Biochemist: The target is a PaaI family thioesterase from Sphingomonadales: MALTPYAQALGIEIDHDEAGEPVLRVDYSNRVAGRPGFLHGGAMSGLMEMAGFAALQAELTRRGESMRLKPVNIQVEFMRGGTEQVTFAKGSVTRAGRRVALVNAEAWQDDRSKPIALAQIKVLLIPAE

The starting antibody Fv is: VH: EVQLVESGGGLVQPGGSLRLSCAASGFTSFYPRYHWVRQAPGKGLEWVGLINLDQDLIIYDPKFQDRATISADNSKNTAYLQMNSLRAEDTAVYYCARRYTLLTEYWGQGTLVTVSS VL: DIQMTQSPSSLSASVGDRVTITCRASRDIFKNLNWYQQKPGKAPKVLIYYATRLGEGVPSRFSGSGSGTDYTLTISSLQPEDFATYYCLQERGHKWTFGQGTKVEIK

Structure prediction before any mutation:
């Protein structure tokens, strides 16, 4: 999946874990800074949304499906302040029906067992033209 | 078995060109990110550039910007480094490296390029 | 561009010694710092990702630490197979910059 120009401008990269699932990362920079010493909450939310889309796109590709993704809803829980360091995010598809998908995402820094944010994302699946 | 194999090295005259290949096998179908790194005899590691197929992105170290071209043919699982206007100081072992996961990176064995008359 | 200064350039040590190698970046690299081991005639092998994360299959005697501009690789008890050259690498912003290397030799 190619990232949008906006995601590229933030320095977001797509990578993957040992199981081959997409994991997004972003370096700390002024473009993602919030309060001094902290990652911006909007940058975390955007990173998790894109991680959710990457996970969903990977699932749809495994099914041989080509869909345009339209976000309907994103709910974010900020667990801890992100600090000035690299941030990772991963989505997980909880349901991918024919018209709607439900995706969770988590973001972390040093310790994945202590995520800095969690998200739930509802996505409308539209056949690609 | 996951493997990277560089090829295309050898003896080249000053002012000449080289085209190196990095053939990948055993990787899953993820979009690959390839780095080219070289090492002159007895010297340290020097980054040449990358191609990141996940993001349609190619970046070079400024030292090589004017005379290096990095490309890839995903259908052949192969990345390429083309360098022109070679000089004696370009004599080195050239490695390719591929990021596979956040915590997994593979390197080839390298291919030697010698630039001399 | 970001410059990396690695020290020392070489050291001699005995099996069992604690070895410390440092890298300093010219500006904050936000823990985008990896450590590599290279033996003669071989390609580099990654030991540490993201300043502190041990690579798969790497012995636990290797550890990394640091943040901001200052980073450290520690070998807690040097083994015969650890005599090699070590490099740090910064990868902030997709670009790679290696330190100059540290050769660890048997005393």

Structural biologist: All the structures and effects here are computed predictions, untested by experiment.

Biochemist: Numbering sequentially along each chain, the first trial is heavy T101E/light Y50K. What happens?

Structural biologist: Heavy T101, in CDR-H3, lies against target H16, D17 and E18, hydrogen-bonding to E18. Light Y50, in CDR-L2, bonds to target R25 and rests on F88. Predicted affinity is far lower, with no reliable pose. Charge repulsion is plausible: glutamate lands beside acids, and lysine beside arginine.

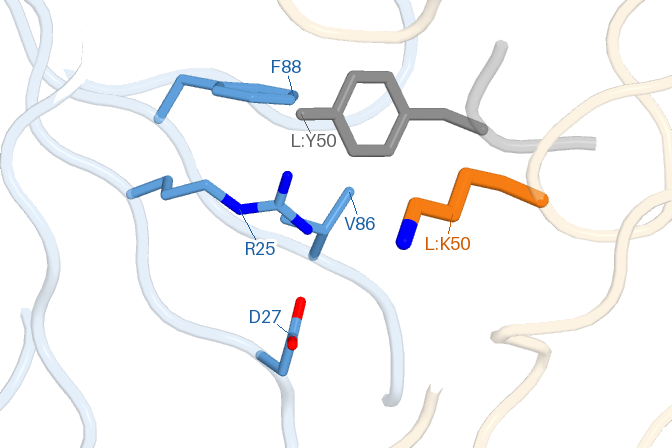
Light Y50K near target R25, D27, V86 and F88, with the old side chain gray, the new orange and target residues blue. Throughout, dashed lines are the polar contacts of just the one model drawn; some don't hold up in repeat predictions, and the text doesn't count them.

Biochemist: And heavy F30E/light Y50P?

Structural biologist: Besides that tyrosine, this replaces a CDR-H1 ring touching target H16. Predicted affinity is lower and the pose uncertain. Losing either aromatic contact could matter.

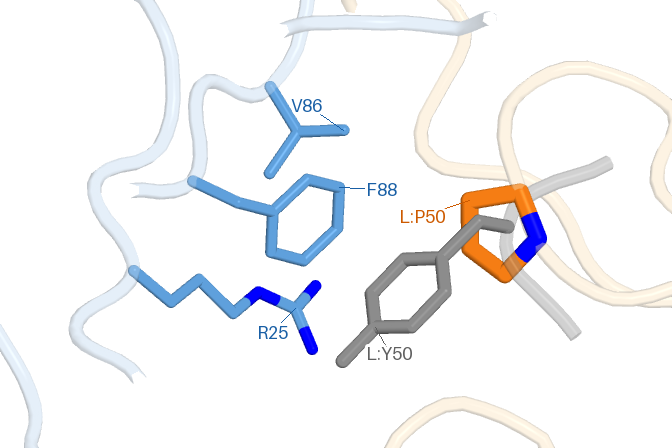
Light Y50P near target R25, V86 and F88.

Biochemist: What about hydrophobic replacements, heavy F30I/light Y50V?

Structural biologist: These also give lower predicted affinity, without a dependable pose. Branched side chains may be poor stand-ins for the rings.

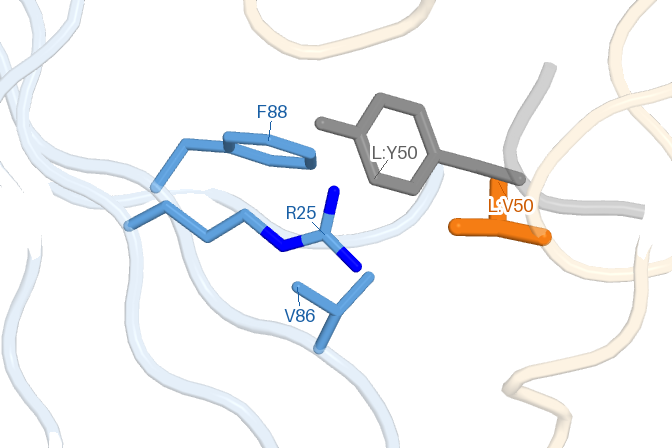
Light Y50V near target R25, V86 and F88.

Biochemist: How does light N32H fare?

Structural biologist: This CDR-L1 asparagine hydrogen-bonds to target D27. With histidine, predicted affinity is lower. The pose is unresolved, but the ring may be too bulky.

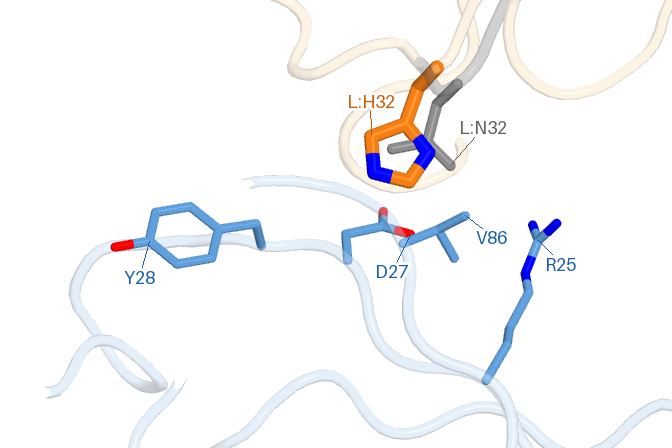
Light N32H beside target R25, D27, Y28 and V86.

Biochemist: And heavy D54W/light K31H?

Structural biologist: Heavy D54, in CDR-H2, grazes the target's N-terminus and I14. Light K31 contacts target Q85 and forms a salt bridge with D110. Predicted affinity comes out lower. No trustworthy pose emerges to distinguish tryptophan's bulk from the lost positive charge.

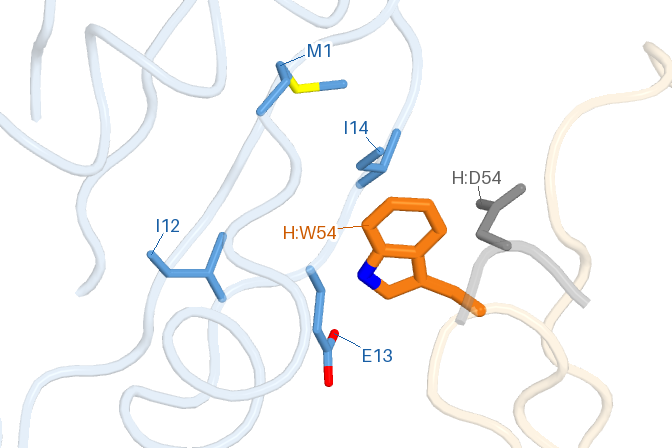
Heavy D54W near target M1, I12, E13 and I14.

Biochemist: What does heavy L102V/light N32F do?

Structural biologist: Heavy L102 nestles against target D15, V23 and F88, with a backbone bond to H16, while light N32 bonds to target D27. Predicted affinity is far lower, and placement is uncertain. Valine may fall short of the hydrophobic patch, and phenylalanine may crowd a polar site.

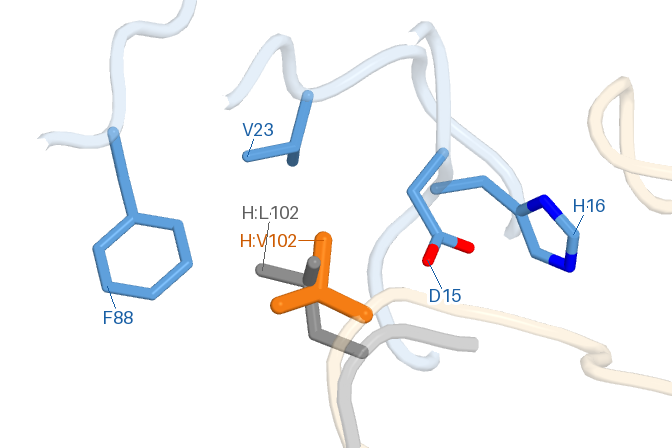
Heavy L102V, laid onto the earlier pose, with target D15, H16, V23 and F88.

Biochemist: And light Y50V alone?

Structural biologist: This isolates the tyrosine that meets target R25 and F88. Predicted affinity is lower, again without a settled pose. Every replacement tried lacks its ring and hydroxyl, so one or both probably matter.

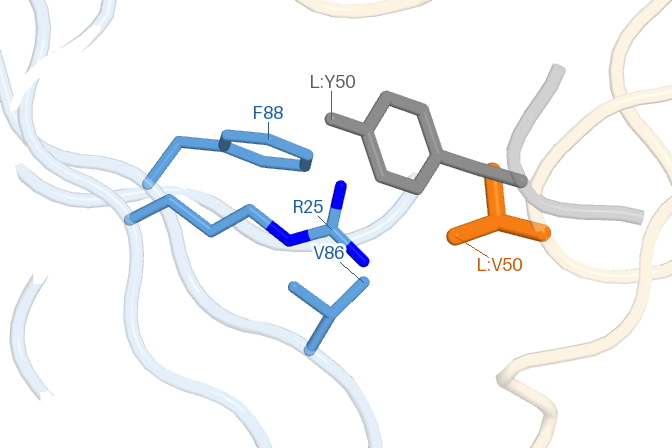
Light Y50V beside target R25, V86 and F88.

Biochemist: What about heavy Y100F/light R92Y?

Structural biologist: In the parent sequence, still the starting one, heavy Y100 bonds through its backbone to target H16, and light R92, in CDR-L3, only brushes target D27. Predicted affinity is far higher, and both substitutions carry forward.

Heavy F100 rests on target E18, while light Y92 lies against target D27 and bonds to the Y28 backbone. The pose shifts: heavy T28 gains a bond to the target E18 backbone, heavy T101 moves from target E18 to D15, and heavy Q55 loses its bond to the target I12 backbone. Better seating may explain the gain, but neither substitution can be credited alone.

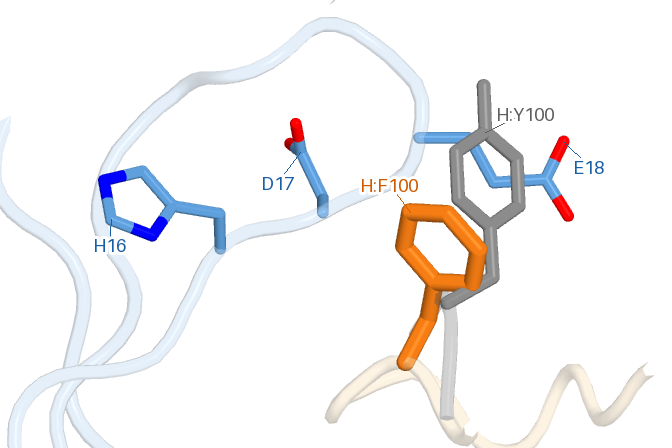
Heavy Y100F, with the old binder laid onto the new pose, near target H16, D17 and E18.

Biochemist: How about heavy T28K/light F30Y?

Structural biologist: Heavy T28, in CDR-H1, makes that new bond, and light F30 contacts target Y28 and E84. Predicted affinity is about unchanged, so the parent sequence stays. The lysine finds no steady partner, while the tyrosine preserves the ring's contacts. The threonine's bond seems dispensable.

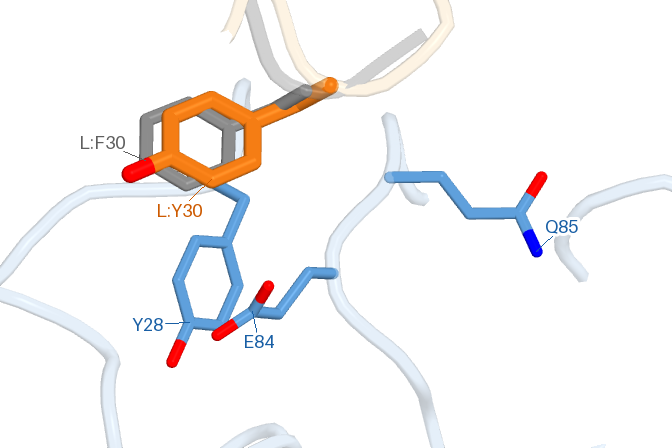
Light F30Y near target Y28, E84 and Q85.

Biochemist: And heavy T101V?

Structural biologist: The threonine now sits against target D15, V23 and F88, hydrogen-bonding to D15. Valine gives higher predicted affinity and joins the parent sequence. It keeps those neighbours without the bond. Exchanging a hydroxyl for a methyl preserves the shape and probably suits the nonpolar surface of target V23 and F88.

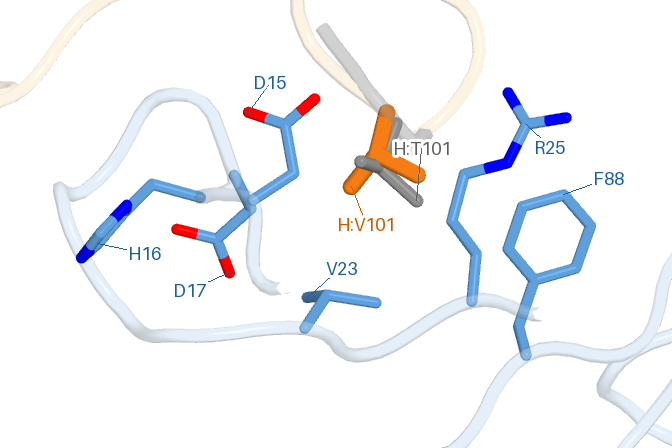
Heavy T101V among target D15, H16, D17, V23, R25 and F88.

Biochemist: What comes of heavy D54P/light Y92L?

Structural biologist: Heavy D54 now touches and hydrogen-bonds to target H16, and light Y92 engages target D27 and Y28. For this pair, predicted affinity is lower. Proline merely skims target M1, and leucine keeps target D27 but cannot bond to Y28. The lost hydrogen bonds apparently outweigh a new salt bridge from heavy R98 to target D15.

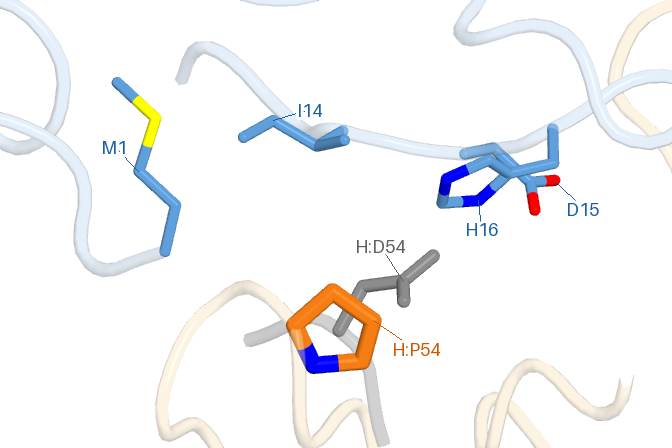
Heavy D54P near target M1, I14, D15 and H16.

Biochemist: And light N32Q?

Structural biologist: In this pose the asparagine only grazes target R25, D27 and V86. Lengthening it leaves predicted affinity lower. Yet glutamine bonds to target D27 and touches V86, so its contacts do not explain the result. Elsewhere, heavy D54 loses its packing against target H16, which might contribute.

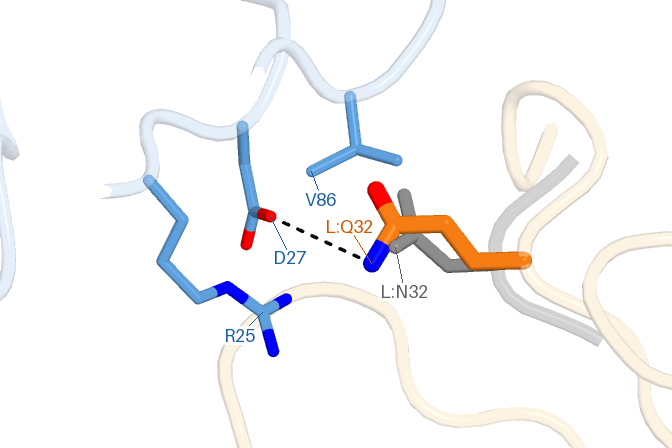
Light N32Q beside target R25, D27 and V86.

Biochemist: What about heavy D54E/Y106K?

Structural biologist: Heavy D54 holds target H16, and heavy Y106, in CDR-H3, leans on and hydrogen-bonds to target E18. The result is lower predicted affinity. The glutamate turns to target I14 and the M1 backbone, and the lysine forms a salt bridge with target E18. That bridge may not repay the lost ring packing, and heavy T28 and L102 also lose contacts.

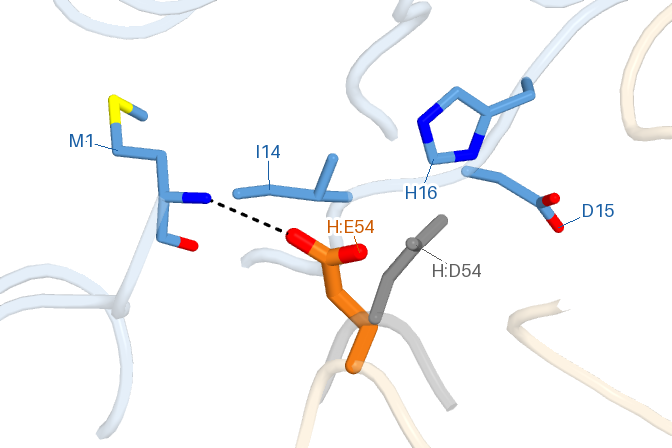
Heavy D54E near target M1, I14, D15 and H16.

Biochemist: And heavy T28K/D54E?

Structural biologist: The original residues bond to the target E18 backbone and H16, respectively. Predicted affinity holds about level, and neither substitution is kept. The lysine touches target A19, and the glutamate lies against target I14 and H16. This suggests heavy Y106K causes the previous loss, although it is not isolated and the glutamate sits differently here.

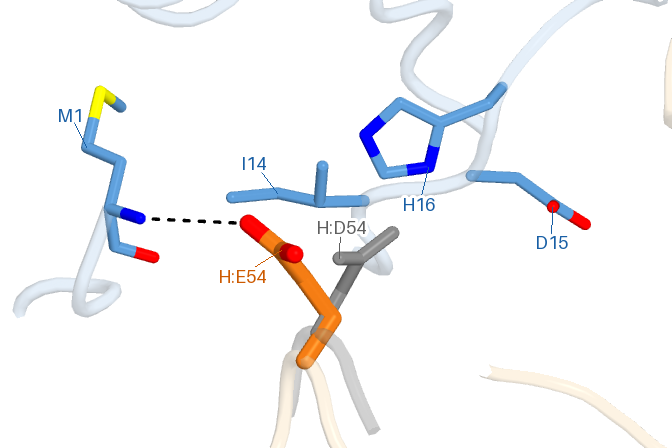
Heavy D54E beside target M1, I14, D15 and H16.

Biochemist: What does heavy P32G/N52K do?

Structural biologist: Heavy P32, in CDR-H1, has no stable target contact, and heavy N52, in CDR-H2, just reaches target I14. Predicted affinity is higher, and both substitutions are kept. The lysine bonds to the target I14 backbone and forms a salt bridge with D15, though heavy T28 and Q55 lose contacts. That charge pairing is the likely reason, but the glycine, still out of contact, could help by loosening its loop.

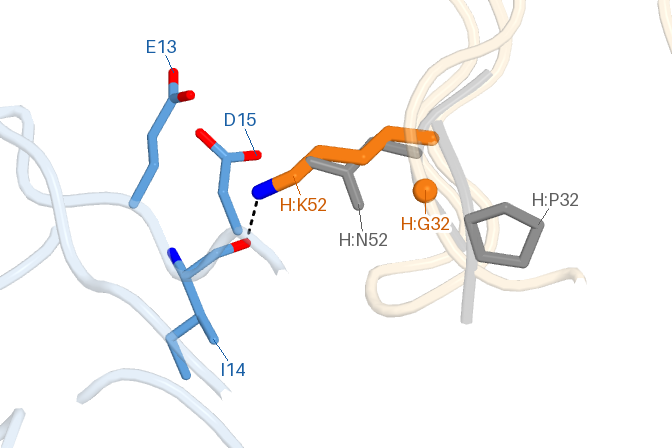
Heavy P32G/N52K with target E13, I14 and D15.

Biochemist: Which design is best overall?

Structural biologist: The one carrying heavy P32G/N52K/Y100F/T101V and light R92Y. Its interface is confidently modelled, and its predicted affinity is far higher than at the start: VH: EVQLVESGGGLVQPGGSLRLSCAASGFTSFYGRYHWVRQAPGKGLEWVGLIKLDQDLIIYDPKFQDRATISADNSKNTAYLQMNSLRAEDTAVYYCARRFVLLTEYWGQGTLVTVSS VL: DIQMTQSPSSLSASVGDRVTITCRASRDIFKNLNWYQQKPGKAPKVLIYYATRLGEGVPSRFSGSGSGTDYTLTISSLQPEDFATYYCLQEYGHKWTFGQGTKVEIK

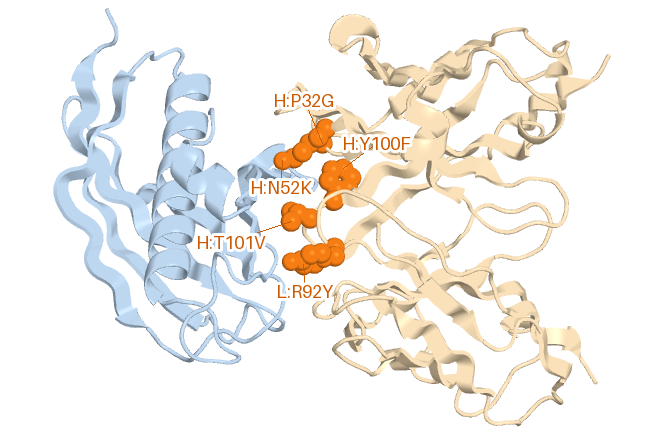
The final complex, with the target pale blue, the binder pale orange and side chains that differ from the start as orange spheres.

Biochemist: So what does this target want from a binder?

Structural biologist: The predictions favor positive charges at heavy 33 and 52, facing the target's acidic E13 to D15 stretch, and nonpolar side chains at heavy 101 and 102, covering target V23, F88 and W108. They favor aromatic rings around that patch: heavy F100 and Y106 on target E18, light Y50 on target V86 and F88, light Y92 at target D27 and Y28, and phenylalanine or tyrosine at light 30.

They argue against enlarging light N32 or replacing light Y50. Less certainly, since the evidence comes from paired substitutions, they disfavor an acid at heavy 101, a shorter side chain at heavy 102, and losing the contact between heavy 54 and target H16.